Scientist: The target is a reverse transcriptase/retrotransposon-derived protein with an RNase H-like domain, from Austropuccinia psidii MF-1, possibly just one domain of it: MAVDRVKAFESLKQALTTTPLLLMPDFKIPFKLYIDASRDGLGAALHQVQIIKDKPVEGPICFLSRKIKPTEARYGASQMECLCIVWALEKLNYFLGGCVF

The starting nanobody is: QVQLVESGGGLVQPRGSLRLSCAASGFGTIYSRMSWYRQAPGKEREMVSTISWLRGRTNYSDSVKGRFTISRDNAKNTVYLHMNSLKPEDTAVYYCNAGASLDGPWGQGTQVTVSS

A model of the two together, with the target as the first chain:
């Protein structure tokens, strides 16, 4: 087995065994919405900072992703960010109960 | 509201190094990307570097590429600009900007002075 294939296998194995700890949403505290828009796709992660064992811990609630449509590939960076924000807010309405401003 | 606080500026010798920090705070903040801009006396404010919060994707202006490094610490809501090999031309007020809003808030700025 080539050394490069061994390295690739170990990298994949490590990625599969290191999963972020997901938090249960606490609807009494604010959410943090991360968005990332690029030509490769739209991404979003909903987070919160919760008190766990008497310490503040930030962690993810959920993750979203979407591919760029062909008609969207012509957007500029600002338009792509706006698209990502609108898309994420629509998909995460259950958690946000409306607009995040 | 999102508030941005820059720090870490100062007077430094040529070829010296500095680390700038930008701490962000606020409720309901949408985190897209953070940017560093700078404005030298008599010049327009110009982009220096950007980083996305989610994936850590970076971009640099040609004038700083290879010398400056942007990084982030999501737990602290803080973005850093590591400036190496400083030149007198890098003298400016450095501002951070949050890209989630189209008009994005600006910080107060931090002065970097590289003596000639």
């Amino acid at each position: 087995m080539a050394v490069d294939r061994v390295k690739a296998f170990e990298s994949l194995k490590q990625a599969l065994t290191t999963t972020p700890l997901l938090l249960m949403p606490d609807f009494k505290i604010p959410f943090k919405l991360y968005i990332d828009a690029s030509r490769d796709g739209l991404g979003a992660a909903l987070h919160q900072v919760q008190i766990i064992k008497d310490k503040p811990v930030e962690g993810p609630i959920c993750f979203l992703s979407r591919k760029i449509k062909p008609t969207e590939a012509r957007y500029g960076a600002s338009q792509m960010e706006c698209l990502c924000i609108v898309w994420a807010l629509e998909k995460l309405n259950y958690f946000l109960g409306g607009c995040v401003f | 509201q999102v508030q941005l606080v820059e720090s870490g500026g100062g007077l430094v010798q040529p070829r010296g190094s500095l680390r700038l920090s930008c701490a962000a705070s606020g409720f309901g903040t949408i985190y897209s990307r953070m940017s560093w801009y700078r404005q030298a006396p008599g010049k327009e404010r110009e982009m220096v570097s950007t980083i996305s919060w989610l994936r850590g994707r970076t971009n640099y202006s040609d004038s700083v590429k290879g010398r400056f490094t942007i990084s982030r610490d999501n737990a602290k809501n803080t973005v850093y600009l590591h400036m190496n090999s400083l030149k007198p031309e890098d003298t400016a007020v450095y501002y951070c900007n949050a890209g989630a809003s189209l008009d994005g808030p600006w910080g107060q700025g931090t002065q970097v002075t590289v003596s000639s």

Where does it sit?

Colleague: Its CDR1 runs along the target's strand from K32 to I35 and reaches helix residues E81 and I85. CDR2 surrounds the target's D36 and touches the neighbouring strand at G43 to A45. Numbering is sequential along each chain, with no antibody scheme. All structures and outcomes here are computed predictions rather than measurements. Each design is compared with the parent, the best so far.

Scientist: Take G28->V and Y31->T in CDR1. G28 has no steady contact, while Y31 rests against the target's K32 and Y34 and forms backbone hydrogen bonds with its L33 and I35. What happens?

Colleague: The design ranks far worse, and the nanobody can't be placed reliably. Losing the aromatic ring may loosen the strand pairing, or valine may forbid a bend that glycine allows.

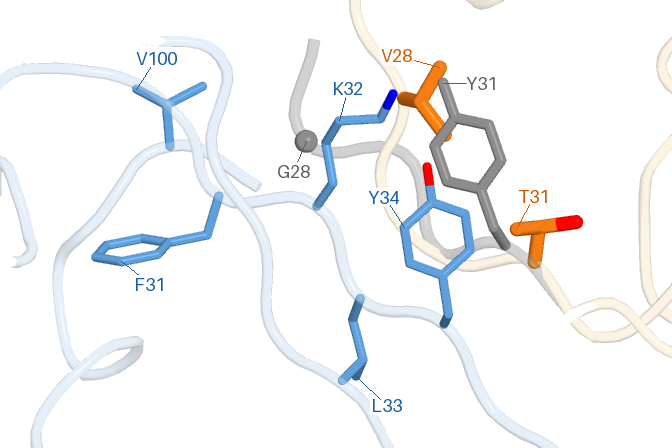
Y31->T and G28->V near target residues K32, L33 and Y34, with old side chains gray, new ones orange and the target blue. The close-ups each come from a single predicted structure, whose polar contacts are dashed; the discussion ignores those that don't recur across predictions.

Scientist: What about G28->S with R55->K? CDR2's R55 lies against the target's D36 and forms a salt bridge with it.

Colleague: Predicted affinity is essentially unchanged. S28 stays off the target, and K55 touches D36 without the bridge, so that particular ion pair seems dispensable.

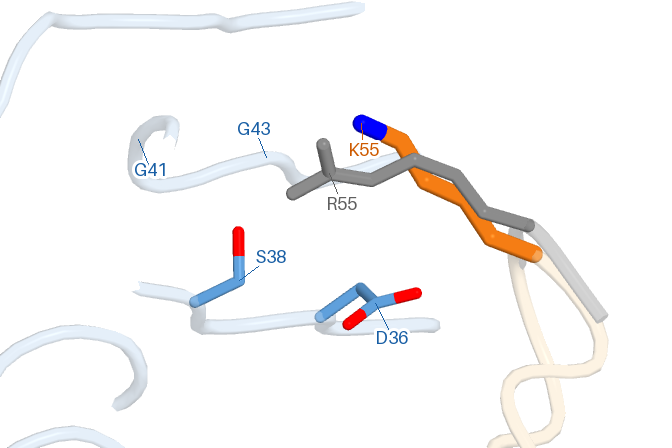
R55->K beside target residues D36 and S38.

Scientist: And reversing that charge with R55->E, plus L102->F in CDR3, where the leucine has no steady contact?

Colleague: It ranks about level. The pose shifts, E55 leaves the target, the binder's L54 loses some packing, and F102 grazes the target's S78. Even an acid is tolerated at 55, perhaps because it can avoid D36.

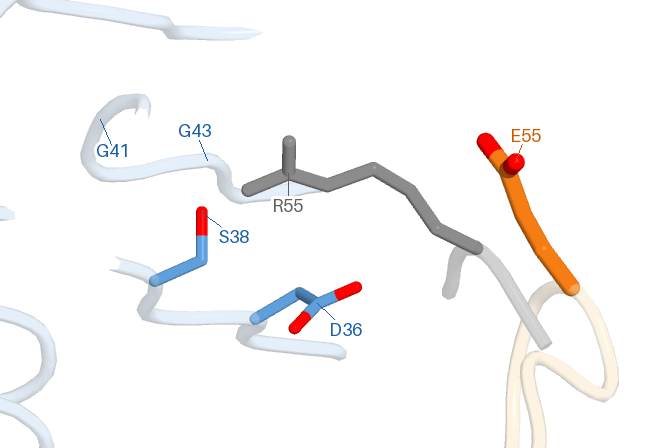
R55->E with target residues D36 and S38.

Scientist: Now R55->K with S32->G. The binder's S32 touches the target's I35 and hydrogen-bonds to its E81.

Colleague: The ranking hardly moves. G32 only brushes those residues, and K55 again touches D36 without bridging. The serine's hydrogen bond apparently adds little.

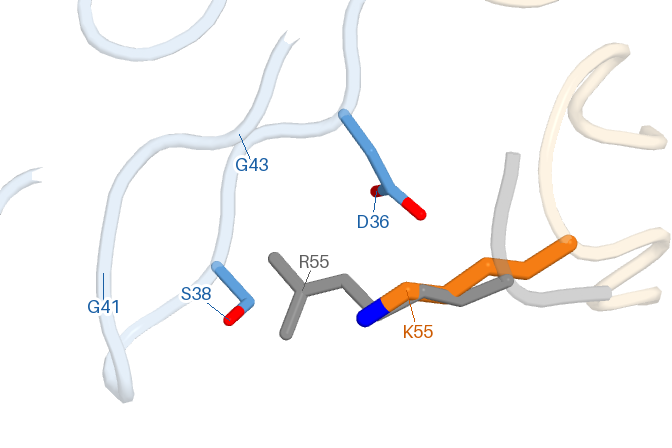
R55->K near target residues D36 and G43.

Scientist: How about R55->K with L54->S? CDR2's L54 nestles among the target's Y34, D36, G43, A44 and A45.

Colleague: Predicted affinity decreases sharply, and no dependable pose emerges. Since R55->K is tolerated elsewhere, the serine is the likely cause. Small target residues form a shallow, largely nonpolar patch that leucine can cover and a short polar side chain cannot.

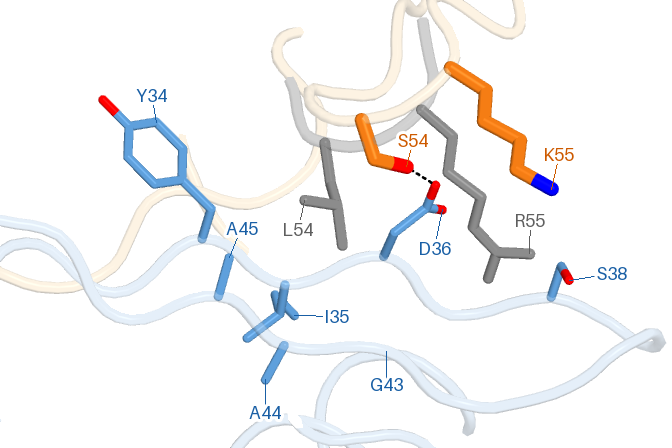
L54->S and R55->K among target residues Y34, D36 and G43 to A45.

Scientist: Suppose Y31->A removes the ring beside the target's K32 and Y34, while R55->Y replaces the arginine at its D36?

Colleague: That ranks worse. A31 keeps the backbone bonds and touches Y34 but loses K32, and Y55 rests on D36. Given the tolerance at 55, I suspect the missing ring at 31, though neither substitution is isolated.

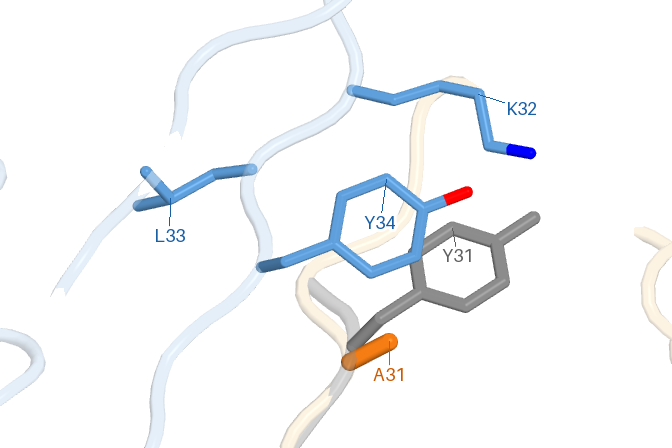
Y31->A beside target residues K32, L33 and Y34.

Scientist: Next are T29->V and S32->T in CDR1. T29 skims the target's K32 and L33, and S32 meets its I35 and E81.

Colleague: This design ranks much worse, with no trustworthy placement. Glycine is tolerated at 32, so a branched side chain might crowd that spot. Losing the hydroxyl at 29 could also be responsible.

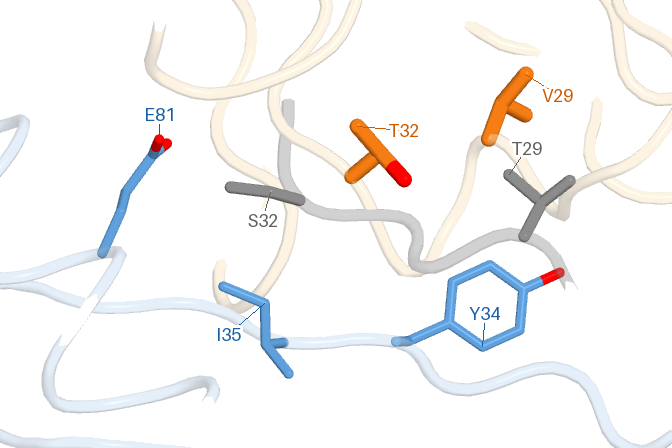
S32->T and T29->V overlaid on the parent's pose, with target residues Y34, I35 and E81.

Scientist: What does R33->K do alongside L102->F? CDR1's R33 forms a salt bridge with the target's E81, and L102 sits clear.

Colleague: Predicted affinity holds about steady. K33 only just reaches E81, and F102 has no steady contact. The binder's A100 picks up the target's S78 and E81, possibly offsetting losses elsewhere.

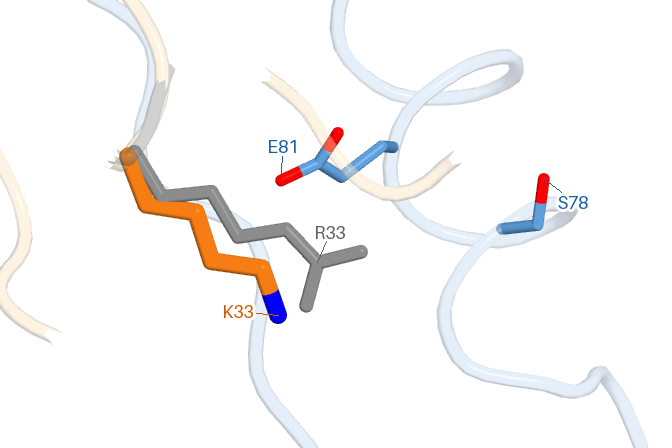
R33->K near target residues S78 and E81.

Scientist: And F27->L with R57->G? CDR1's F27 has no steady contact, while CDR2's R57 forms a salt bridge with the target's D36.

Colleague: It ranks about the same, so the starting design remains the parent. Neither new residue engages the target. The bridge from 57 seems expendable too, perhaps because the binder's R55 still supplies positive charge.

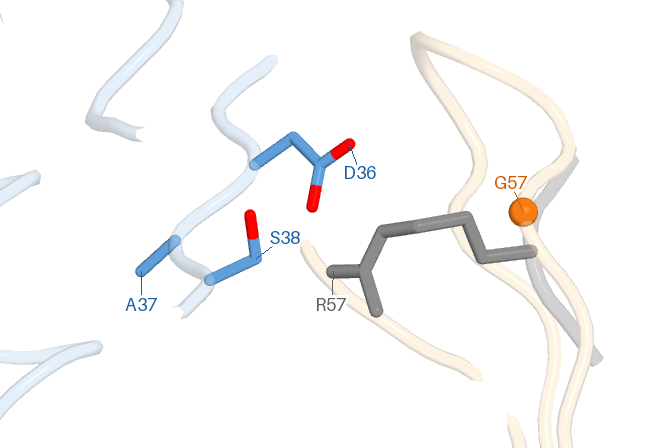
R57->G with target residues D36, A37 and S38.

Scientist: Consider R33->K with W53->Y. R33 pairs with the target's E81, and CDR2's W53 lies against its Y34.

Colleague: Predicted affinity increases, and this becomes the parent. K33 forms the salt bridge, Y53 keeps the Y34 contact, and the binder's F27 now meets the target's K32. The smaller ring may fit better, since R33->K brings no gain with L102->F, but the substitutions could be cooperating.

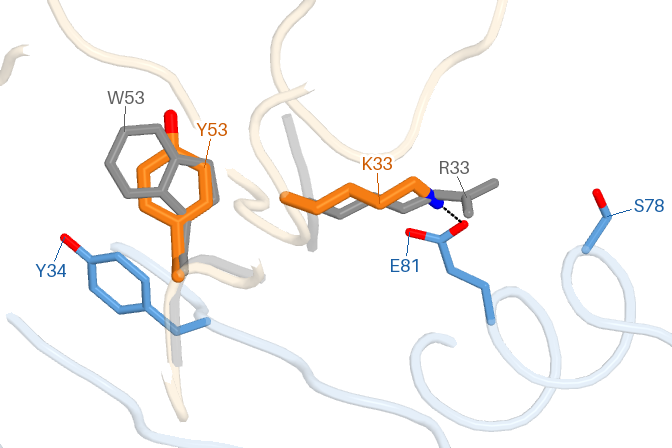
R33->K and W53->Y with target residues Y34, S78 and E81.

Scientist: From that parent, what about I30->V and L54->G? CDR1's I30 contacts the target's I85, and L54 covers its D36, G43 and A44.

Colleague: The ranking is far worse, and the pose becomes uncertain. Both substitutions remove nonpolar surface. Glycine at 54 probably leaves the patch bare, as serine would, so this says little about valine at 30.

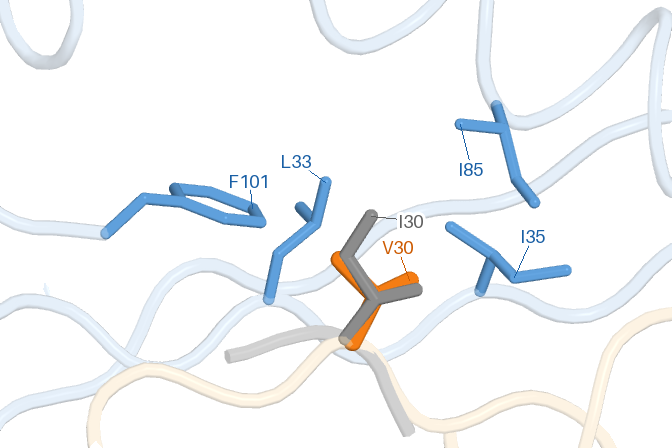
I30->V among target residues L33, I35, I85 and F101.

Scientist: Then F27->E with S52->H? Here F27 leans on the target's K32, and CDR2's S52 hydrogen-bonds to its D36.

Colleague: It ranks better and takes over as parent. H52 keeps the hydrogen bond and also packs against D36, while the binder's L54 gains the target's I35. E27 only grazes K32, though their charges are complementary. Histidine may fill the space better, but the credit belongs to the pair.

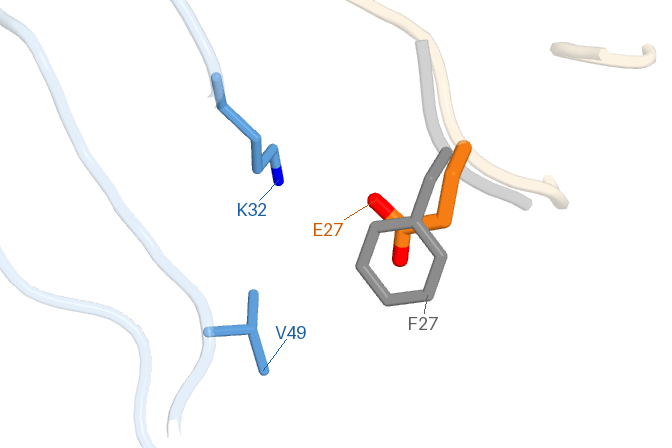
F27->E beside target residues K32 and V49.

Scientist: How do L54->D and R57->N fare? L54 now touches the target's Y34, I35, D36 and A44, while R57 bridges to D36 and hydrogen-bonds to the A37 backbone.

Colleague: Predicted affinity decreases steeply, leaving no convincing pose. Aspartate would put a negative charge on the nonpolar patch, right beside the target's D36. That seems the likelier problem, since an earlier design tolerates losing R57.

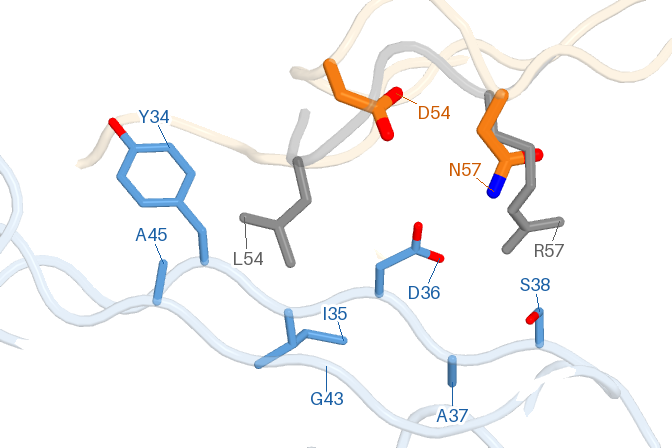
L54->D and R57->N overlaid on the parent's pose, with target residues Y34 to S38.

Scientist: What if that leucine grows through L54->Y, with S101->P in CDR3, where the serine brushes the target's E81?

Colleague: The design ranks worse. Y54 touches the target's D36, G43 to A45 and F63, but gives up Y34 and I35. P101 skims its I85. The ring may cover the patch yet fit less well than leucine, or proline may distort CDR3.

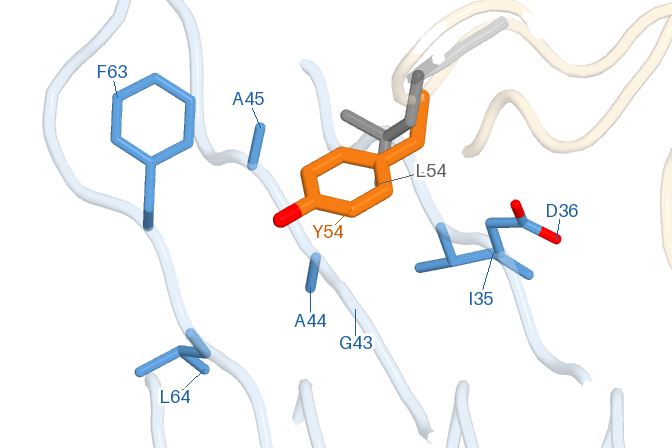
L54->Y with target residues D36, G43 to A45 and F63.

Scientist: And I30->Y with G99->Y? I30 now sits among the target's L33, I85 and F101, while CDR3's G99 has no steady contact.

Colleague: Predicted affinity decreases. Y30 keeps I85, reaches I35 and hydrogen-bonds to E81, but leaves L33 and F101. Y99 stays off the target. The binder's T29 also loses its backbone bond to L33, so the added bulk may disturb the strand pairing.

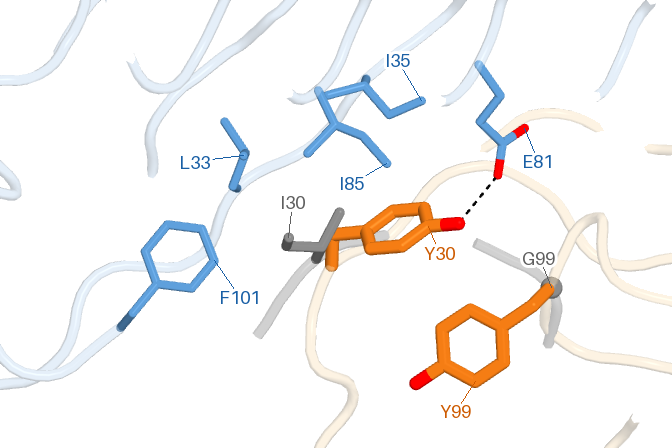
I30->Y and G99->Y with target residues L33, E81, I85 and F101.

Scientist: What about T29->W with H52->K? T29 has that backbone bond and touches the target's F101, and H52 packs against and hydrogen-bonds to its D36.

Colleague: This ranks worse than the parent. W29 keeps its contacts and adds the target's L89, while K52 bridges to D36 and bonds to the A37 backbone. However, the binder's L54 loses Y34 and I35, and its R57 loses A37. The new contacts may come at the expense of better ones.

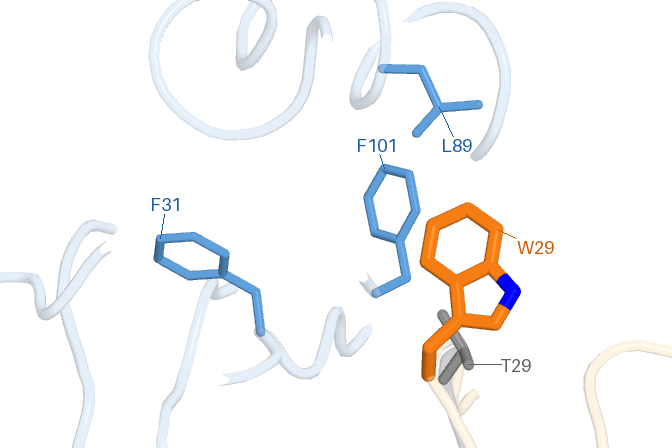
T29->W near target residues F31, L89 and F101.

Scientist: And K33->R with Y53->L? K33 forms the salt bridge to the target's E81, and Y53 lies against its Y34.

Colleague: There is a decrease in predicted affinity. R33 hardly reaches E81, and although L53 still touches Y34, the binder's H52 loses D36. New contacts from its framework residues N74 and A75 suggest altered seating. An aromatic ring at 53 may help position CDR2, though the arginine could contribute to the drop.

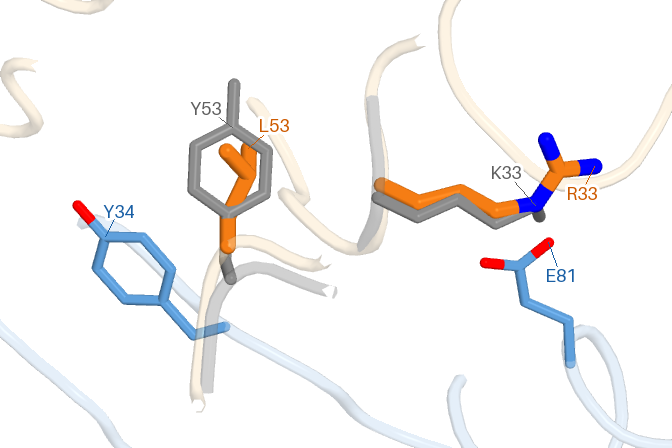
K33->R and Y53->L with target residues Y34 and E81.

Scientist: Which design is best overall?

Colleague: The one carrying F27->E, R33->K, S52->H and W53->Y. It ranks far better than the start, with a moderately confident predicted interface. Its sequence is: QVQLVESGGGLVQPRGSLRLSCAASGEGTIYSKMSWYRQAPGKEREMVSTIHYLRGRTNYSDSVKGRFTISRDNAKNTVYLHMNSLKPEDTAVYYCNAGASLDGPWGQGTQVTVSS

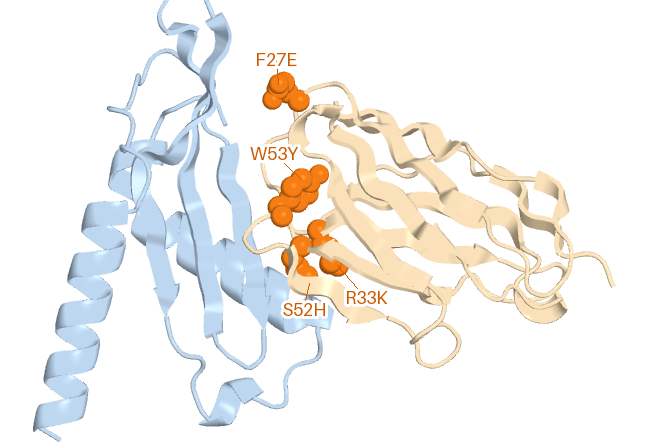
The final complex, with the target pale blue, the binder pale orange and side chains that differ from the start as orange spheres.

Scientist: So what does this target want from a binder?

Colleague: The predictions favor a CDR1 that pairs backbone to backbone with the target's L33 and I35, through binder positions 29 and 31. They favor threonine at 29, isoleucine at 30 against the target's L33, I85 and F101, tyrosine at 31 over its K32 and Y34, and a small residue at 32. Lysine at 33 meets the target's E81.

In CDR2, the clearest preference is leucine at 54, covering the shallow patch beside the target's D36. The best design also has tyrosine at 53 against Y34 and histidine at 52 against D36. Binder positions 27, 55 and 57 look more forgiving, even though the arginines form salt bridges.

The predictions argue against small, polar or acidic residues at 54 and, less firmly, against losing the rings at 31 and 53 or adding bulk at 29, 30 and 54. Because the substitutions come in pairs, these preferences are inferences. They suggest preserving the strand pairing and nonpolar fit before seeking extra hydrogen bonds or salt bridges.